# Shaping a minibinder against aegerolysin

A tryptophan in a surface loop is the most distinctive residue of this site on aegerolysin from Enhydrobacter aerosaccus. Around it lay charged and polar loop residues and a short stretch of β-strand.

Target sequence: MTAPVAFADDWADFELHNGSNFTIVSFTTNEGDGWSSNWLGRDRLEPGAAIEMRFSDRKGPCDVQFRVTASDGYKYEYTGNFCRIQNLYVYDKSIKWD

Starting binder, 93 residues: MNLETLEDLLKRLGNGRAGSISKKDLDAFSRAIRKKYPDAKIARIRLKNRSRLAIQVRRERDLSDVLEEFGVYYEEDEEGDERSYYIDVDLNQ

Computed backbone of the complex, before any changes:
């Protein structure tokens, strides 16, 4: 019988695609325990680039708040199902995923 | 198991011979870290031909002693109640 562990194998890598005209300077998450530090550190994601990310927290919920900050100060804040998301696409005023 | 796996991965990172760290090795590293520091959050970040591990712990944790003991190069940042460590992992070499 496959208990909650069924979702642990579904936490595969996802790609964050910068389809916006601005550099992405921050990506943070909140699994219910407060906002994380910037996962990108000093890395920046230029327009047209992509970055692969993998979270190693298999105990948390699938629905996780995330926040993307662009170089012009614009902030995207959404809740996504990171057990299923394989791609996040950042556009100038929205984020879409599949 | 846990400490030995963490020590083995740290030795590889510190020796500059990290170029063959697999996804499986990164997952094992993450599990070993979380067993020792249950509050740790770990992500792998891959941009083009380089990868970094991001390790975020509460500010009272001090991974620098362990990382420096094994000669691991890292960037450290402190933000609010968290301390973050960023370790370059060369998966293309």
């Amino acid at each position: 019988m496959t208990a909650p562990v069924a979702f642990a194998d579904d936490w595969a890598d996802f790609e964050l695609h910068n389809g916006s005209n601005f550099t992405i300077v921050s990506f943070t998450t909140n699994e219910g325990d407060g906002w994380s530090s910037n996962w990108l550190g000093r890395d920046r994601l230029e327009p047209g680039a992509a970055i692969e990310m993998r979270f190693s927290d298999r105990k948390g919920p699938c629905d996780v708040q995330f926040r993307v900050t662009a170089s012009d100060g614009y902030k995207y804040e959404y809740t996504g199902n990171f057990c299923r998301i394989q791609n996040l696409y950042v556009y100038d005023k929205s984020i879409k995923w599949d | 198991m846990n400490l030995e796996t963490l020590e083995d991965l740290l030795k590889r990172l510190g020796n500059g011979r990290a170029g063959s760290i697999s996804k499986k090795d990164l997952d094992a590293f993450s599990r070993a870290i979380r067993k020792k520091y249950p509050d740790a959050k770990i992500a792998r970040i891959r941009l083009k031909n380089r990868s970094r591990l991001a390790i975020q712990v509460r500010r009272e944790r001090d991974l620098s002693d362990v990382l420096e003991e094994f000669g691991v190069y890292y960037e450290e940042d402190e933000e609010g109640d968290e301390r973050s460590y960023y370790i370059d992992v060369d998966l293309n070499q």

All structures and outcomes here were computed predictions, not laboratory measurements. Each candidate was built on the current lead and compared with it. Replaced residues always belong to the binder, and the residues they contact belong to the target.

## Arg44→Glu and Arg52→Lys

Arg44, on the binder's first strand, formed a salt bridge with Glu52 and paired its backbone with Arg54. Arg52, on the second strand, bridged to Asp43. The replacements were predicted to boost binding, and this candidate became the lead.

Glu44 kept the backbone pairing and bridged to Arg54, while Lys52 still held Asp43. An acid probably suited the neighbouring target arginine, although the two changes were not separated.

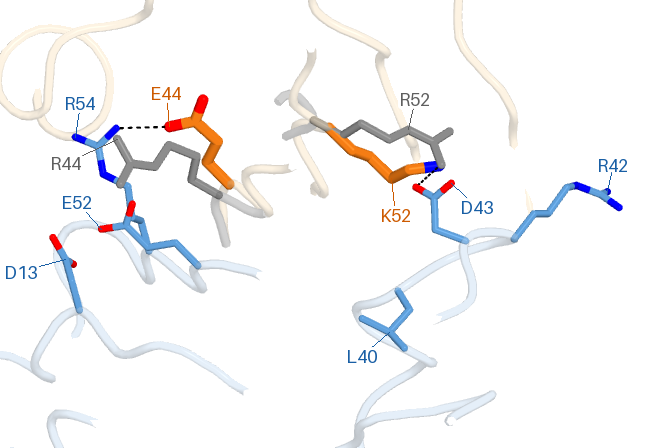
Arg44→Glu and Arg52→Lys near target Asp43, Glu52 and Arg54, with old side chains gray, new ones orange and target residues blue. In every panel, a dashed line is a polar contact in that particular model; the text goes by what most predictions agree on, which may be fewer bonds.

## Leu47→Asn and Arg50→Glu

In the loop between those strands, Leu47 rested against Ile51 and Arg50 paired with Asp43. The predicted effect was neutral, so the lead stayed.

Asn47 only grazed Ala50 and Ile51, and Glu50 found no lasting partner. Binder Asp27 gained a salt bridge to Arg54, which may have offset the losses.

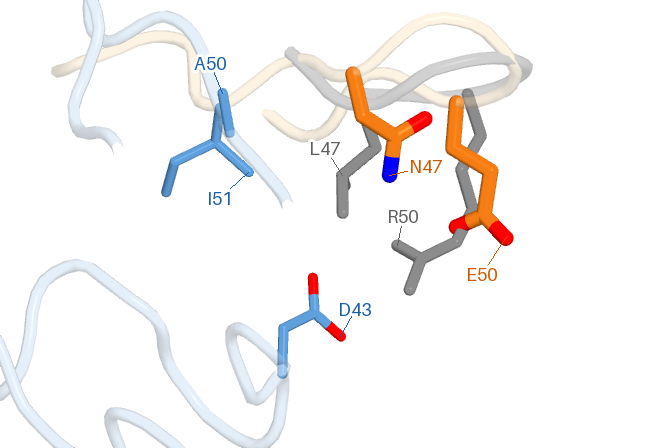
Leu47→Asn and Arg50→Glu with target Asp43, Ala50 and Ile51.

## Ile42→Gly and Gln56→Trp

Ile42 lay against Ser56 and hydrogen-bonded to it backbone to backbone. Gln56, on the second strand, bonded to the Ser37 backbone and touched Trp39. Predicted binding diminished sharply, and the candidate was dropped.

No reliable bound arrangement emerged. Glycine may have loosened the first strand, or the large indole may have crowded the target's loop.

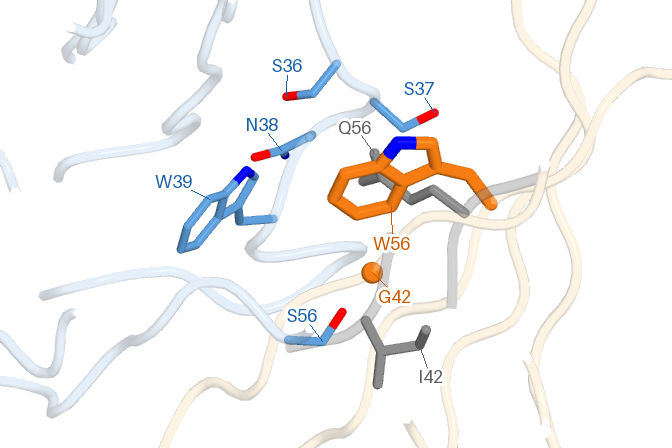
Gln56→Trp and Ile42→Gly with target Ser37, Trp39 and Ser56.

## Lys41→Glu and Ala43→Val

On the first strand, Lys41 bridged to Asp33 and lay against Trp39 and Arg58, while Ala43 nestled against Trp39 and Phe55. This pair was predicted to be strongly deleterious and was discarded.

The model could not place the binder with confidence. Glutamate would face a like charge at Asp33, and branched valine might not fit against the aromatic rings.

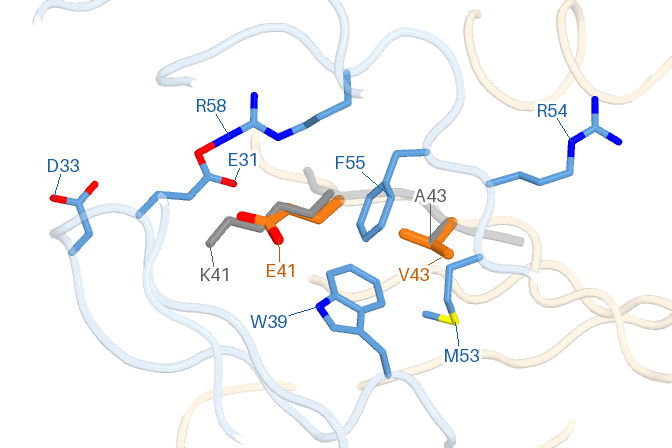
Ala43→Val and Lys41→Glu with target Asp33, Trp39, Phe55 and Arg58.

## Arg50→Trp and Tyr86→Phe

Arg50 paired with Asp43, and Tyr86, on the fourth strand, covered Gly41 and hydrogen-bonded to the Asn38 backbone. The modelled interface held level, leaving the lead in place.

Trp50 merely brushed Asp43, and Phe86 stayed over Gly41. Neither the salt bridge nor the tyrosine hydroxyl appeared essential.

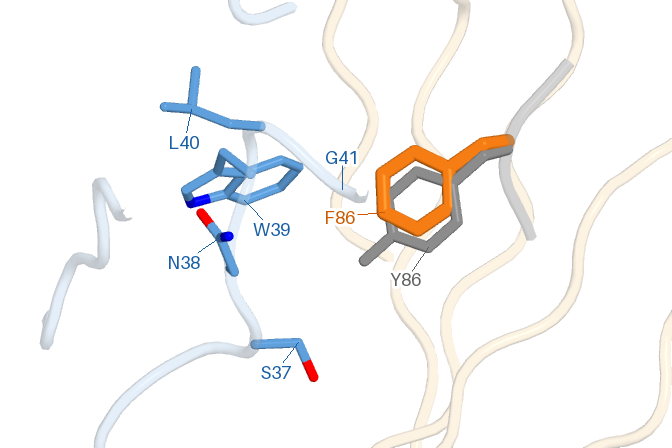
Tyr86→Phe with target Asn38 and Gly41.

## Lys23→Glu and Lys41→Trp

Lys23, on the second helix, bridged to Asp13 and lay along Arg54. Lys41 bridged to Asp33 beside Trp39. The modelled interface deteriorated badly, and neither replacement was kept.

Glu23 had no stable contact. Trp41 spread across Glu31, Trp39, Phe55 and Arg58, but binder Ile21 and Leu26 lost backbone hydrogen bonds to the target. Added bulk apparently could not make up for the missing charge pairs.

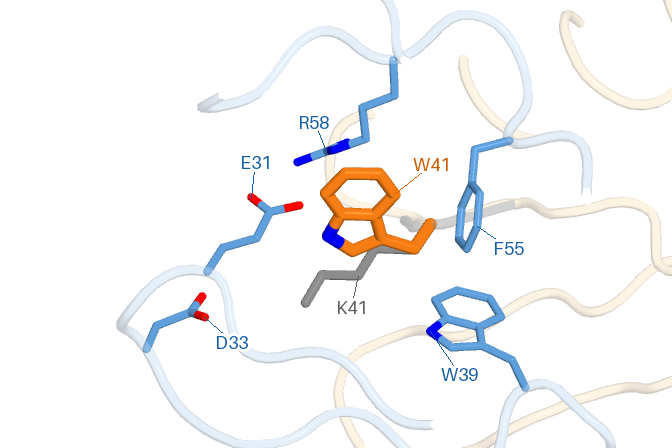
Lys41→Trp with target Glu31, Asp33, Trp39, Phe55 and Arg58.

## Leu3→Lys and Leu47→Phe

Leu3, near the N-terminus, had no regular partner, whereas Leu47 leaned on Ile51. Together the replacements were predicted to be beneficial, giving a new lead.

Lys3 also made no steady contact, but Phe47 reached both Ile51 and Asp43. Binder Asp27 gained a bridge to Arg54 as Lys23 lost its own to Asp13. The ring's broader coverage was a plausible cause, though an indirect effect of Lys3 could not be excluded.

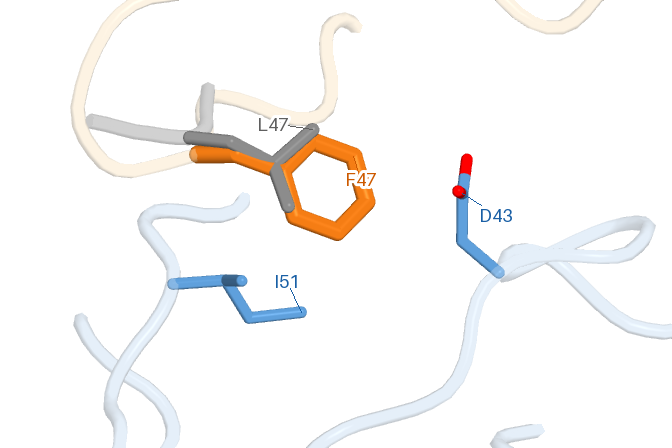
Leu47→Phe with target Asp43 and Ile51.

## Glu82→Ile and Tyr86→Phe

Both positions lay on the fourth strand. Glu82 hydrogen-bonded to the side chain and backbone of Ser37, and Tyr86 bonded to Asn38 while covering Gly41. The modelled interface improved, and both replacements were carried forward.

Ile82 settled against Ser37, Phe86 remained on Gly41, and binder Lys41 gained a bridge to Glu31. Nonpolar contact may have spared the cost of stripping water from a carboxylate. Phe86 had earlier appeared in a neutral pair, which hinted at a role for Ile82 without isolating it.

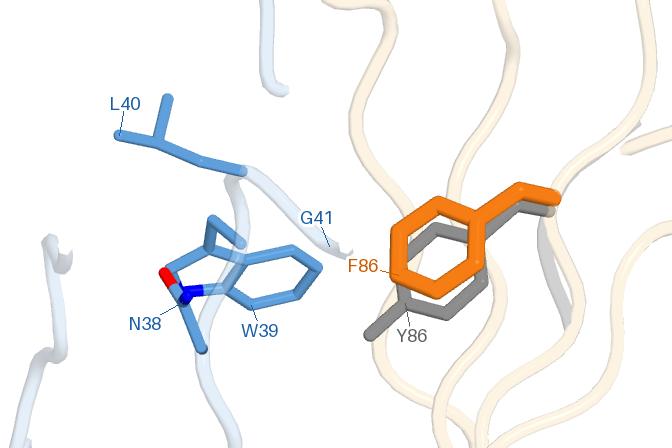
Tyr86→Phe with target Asn38, Trp39, Leu40 and Gly41.

## Phe47→Tyr and Phe86→Lys

Phe47 covered Asp43 and Ile51, and Phe86 lay over Gly41. This candidate was predicted to diminish binding and was set aside.

Tyr47 extended to target Arg44, Leu45 and Ala50, hydrogen-bonding to the Arg44 backbone, while binder Arg50 lost Asp43. Lys86 bonded to the backbones of Trp39 and Leu40 but left Gly41. Glycine exposes a flat patch of backbone, which a ring probably covered better than a flexible, charged chain.

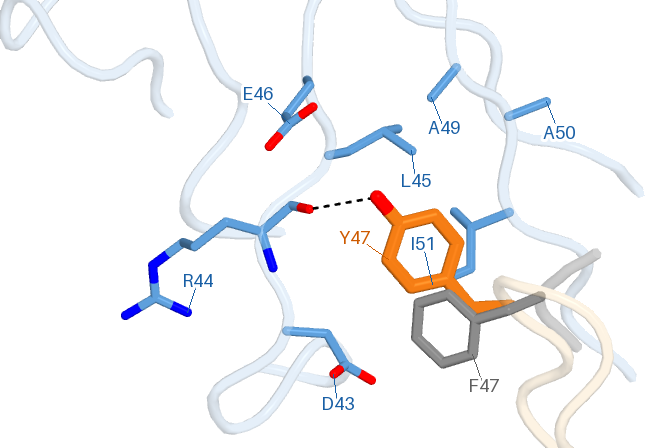
Phe47→Tyr with target Asp43, Arg44, Leu45, Ala50 and Ile51.

## Ala43→Thr and Glu44→Leu

Ala43 sat against Trp39 and Phe55, and Glu44 engaged Arg54 through both backbone and charge. A steep fall in predicted binding left the lead unchanged.

Thr43 no longer touched Phe55, and Leu44 kept only the backbone pairing. Binder Lys41 also lost Glu31 and Trp39. The branched threonine may have displaced the strand just as its salt bridge to Arg54 disappeared.

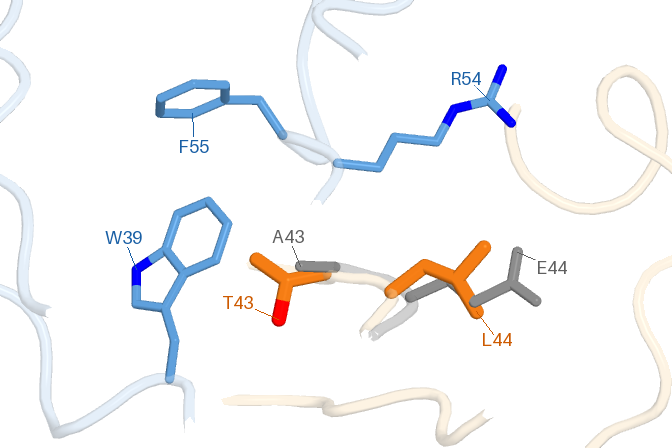
Glu44→Leu and Ala43→Thr with target Trp39, Arg54 and Phe55.

## Lys52→Arg and Gln56→Tyr

Lys52 bridged to Asp43 and bonded to the Leu40 backbone, while Gln56 fitted against Ser37 and Trp39. The prediction was severely deleterious, and the candidate was abandoned.

No convincing complex formed in the model. The starting binder had accommodated Arg52, so suspicion fell on Tyr56. As with tryptophan earlier, an aromatic ring may have been too bulky there.

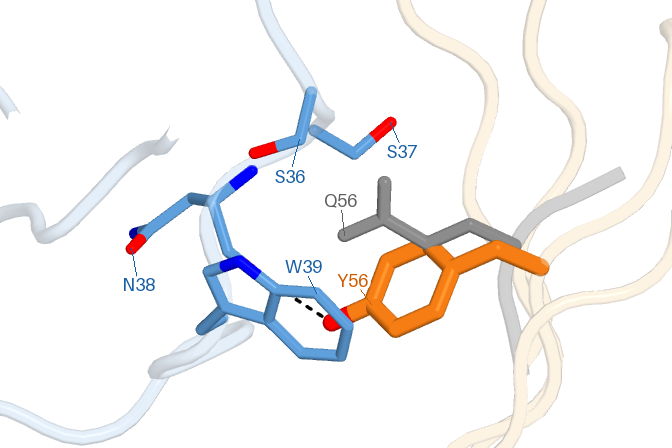
Gln56→Tyr with target Ser36, Ser37, Asn38 and Trp39.

## Asp27→Glu and Glu75→Gln

Asp27, on the second helix, bridged to Arg54 near the like-charged Asp57. Glu75, on the third strand, scarcely reached Arg42. Predicted binding was essentially unchanged, and the lead stood.

Glu27 only grazed Arg54, and binder Glu44 lost its bridge to that arginine too. Gln75 settled against Arg42 and binder Arg34 against Asp57, perhaps compensating.

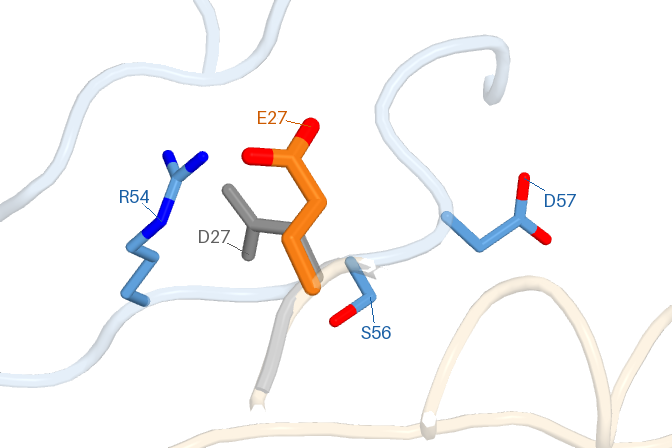
Asp27→Glu with target Arg54, Ser56 and Asp57.

## Ile42→Val and Lys52→Met

In this lead, Ile42 only skimmed Trp39, Arg54 and Phe55, while Lys52 held Asp43 and the Leu40 backbone. The modelled interface deteriorated, so both replacements were dropped.

Val42 remained similarly marginal. Met52 rested on Leu40 without the salt bridge or hydrogen bond, and binder Ile45 slipped off Ile51. Loss of the lysine's amino group seemed the likelier cause.

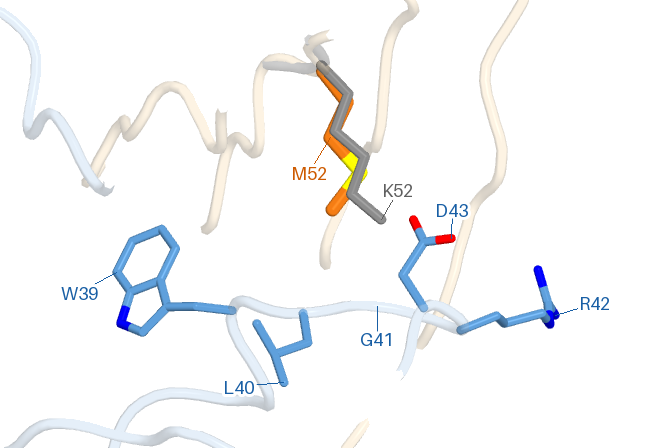
Lys52→Met with target Leu40 and Asp43.

## Asp27→Glu and Phe86→Trp

Asp27 paired with Arg54, and Phe86 covered Gly41. These replacements were predicted to be neutral and were not adopted.

Glu27 made no persistent contact. Trp86 stayed on Gly41 and added a hydrogen bond to the Trp39 backbone, consistent with this patch accepting different aromatic rings.

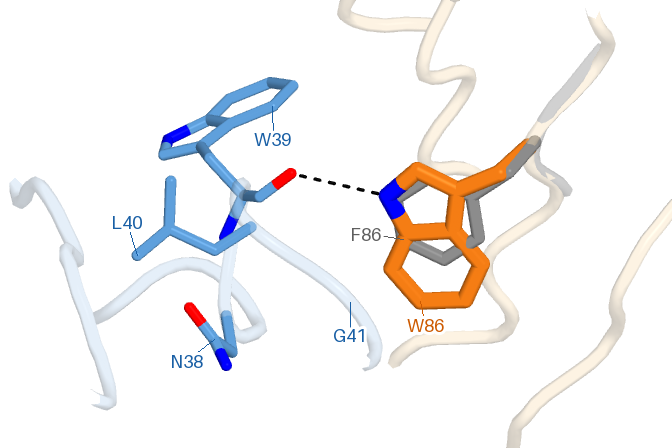
Phe86→Trp with target Trp39 and Gly41.

## Ala43→Asp and Arg46→Lys

Ala43 faced Trp39 and Phe55. Arg46, further along the strand, held Glu52 by backbone pairing and a salt bridge, and lay against Arg54. Predicted binding dropped drastically, and the lead was retained.

The binder had no dependable placement. Lysine preserved the charge at 46, so forcing a carboxylate against aromatic rings at 43 was the more plausible problem.

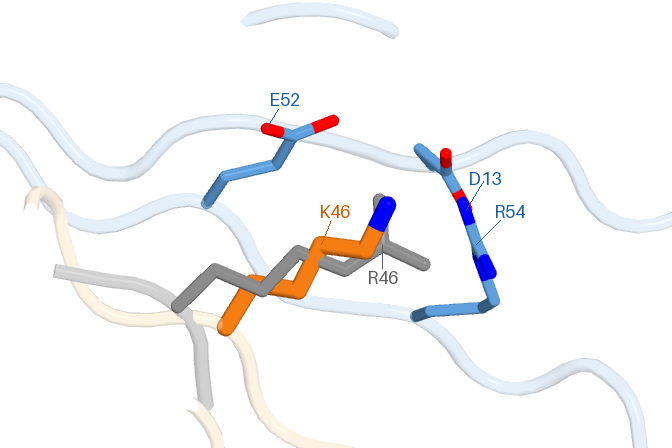
Arg46→Lys with target Asp13, Glu52 and Arg54.

## Lys23→Asp and Ile42→Trp

Lys23 now merely sat near the like-charged Arg54, and Ile42 lightly touched Trp39, Arg54 and Phe55. The pair was predicted to be deleterious and went no further.

Asp23 found no partner. Trp42 lay against Ser56, while binder Lys41 lost contact with Trp39. The larger side chain may have disturbed the strand, although an acid at 23 had also featured in an earlier setback.

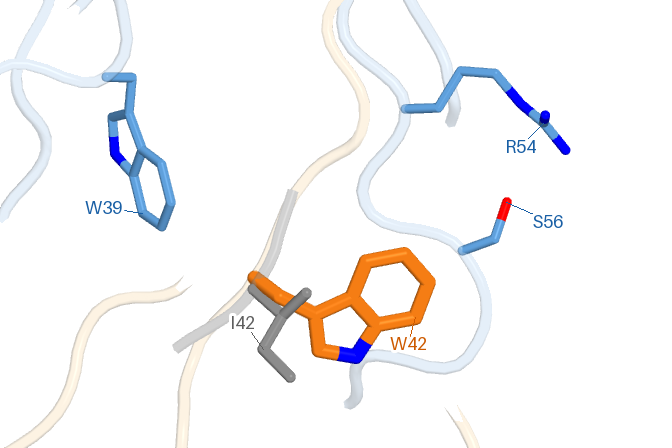
Ile42→Trp with target Trp39, Arg54 and Ser56.

## Arg46→Met and Phe47→Tyr

Arg46 engaged Glu52 and Arg54, and Phe47 covered Asp43 and Ile51. The modelled interface neither improved nor deteriorated appreciably, so the lead remained.

Met46 kept only the backbone pairing with Glu52, suggesting that the salt bridge was dispensable. Tyr47 again reached target Arg44 and Leu45, and binder Arg50 again lost Asp43. Its tolerance here pointed toward Lys86 as the cause of the earlier decline.

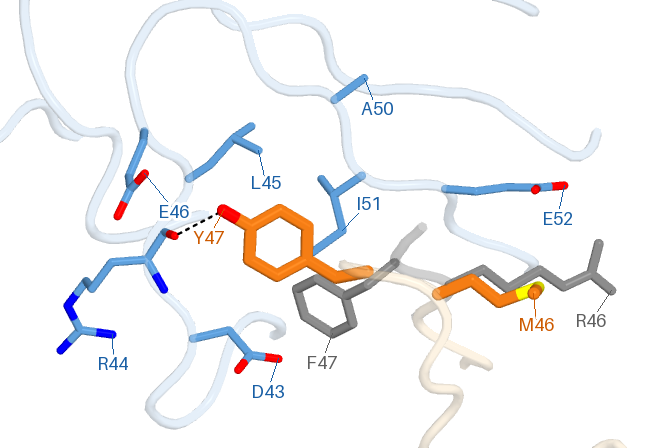
Phe47→Tyr and Arg46→Met with target Asp43, Arg44, Leu45, Ile51 and Glu52.

## Arg34→His and Glu44→Leu

Arg34, on the second helix, hydrogen-bonded to the Asp57 backbone near Arg58, and Glu44 bridged to Arg54. The replacements were predicted to diminish binding and were not kept.

His34 only brushed Ser56, Asp57 and Arg58, and Leu44 again retained just the backbone pairing. Either loss could have mattered. The decline was smaller than when Leu44 accompanied Thr43, suggesting that threonine had added damage of its own.

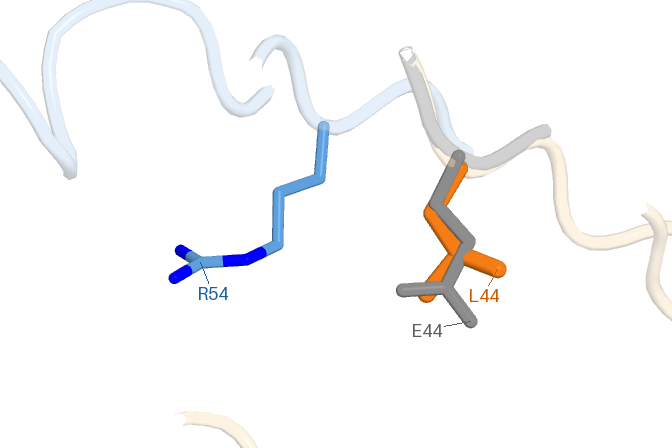
Glu44→Leu with target Arg54.

## The final design

The best design was the eighth candidate, carrying Leu3→Lys, Arg44→Glu, Leu47→Phe, Arg52→Lys, Glu82→Ile and Tyr86→Phe. It was predicted to bind far better than the starting binder, with a confidently modelled interface.

Final sequence: MNKETLEDLLKRLGNGRAGSISKKDLDAFSRAIRKKYPDAKIAEIRFKNRSKLAIQVRRERDLSDVLEEFGVYYEEDEEGDIRSYFIDVDLNQ

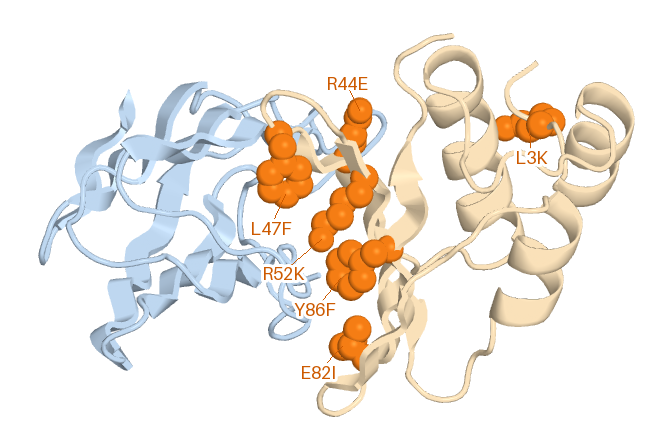
The final complex, with the target pale blue, the binder pale orange and side chains that differ from the start as orange spheres.

## What this target wants from a binder

The predictions favored a binder strand paired with the backbones of target Glu52 and Arg54, beside close packing around Trp39. At binder position 43 they favored tiny alanine against Trp39 and Phe55, and at 56 a slim, polar glutamine against Ser37 and Trp39.

They also favored matched charges, with binder Lys41 facing Glu31 and Asp33, Glu44 facing Arg54, and Lys52 facing Asp43. Around this core, the preferred designs had an aromatic ring at 47 over Ile51, another at 86 over Gly41, and nonpolar isoleucine at 82 against Ser37. Binder salt bridges from 27, 46 and 50 appeared more negotiable.

The changes to avoid were larger residues at 43, aromatics at 56, acids at 23, lysine at 86, leucine at 44, replacement of Ile42, and loss of positive charge at 41 or 52. Every replacement came paired with another, so these individual preferences remain inferences from the predictions.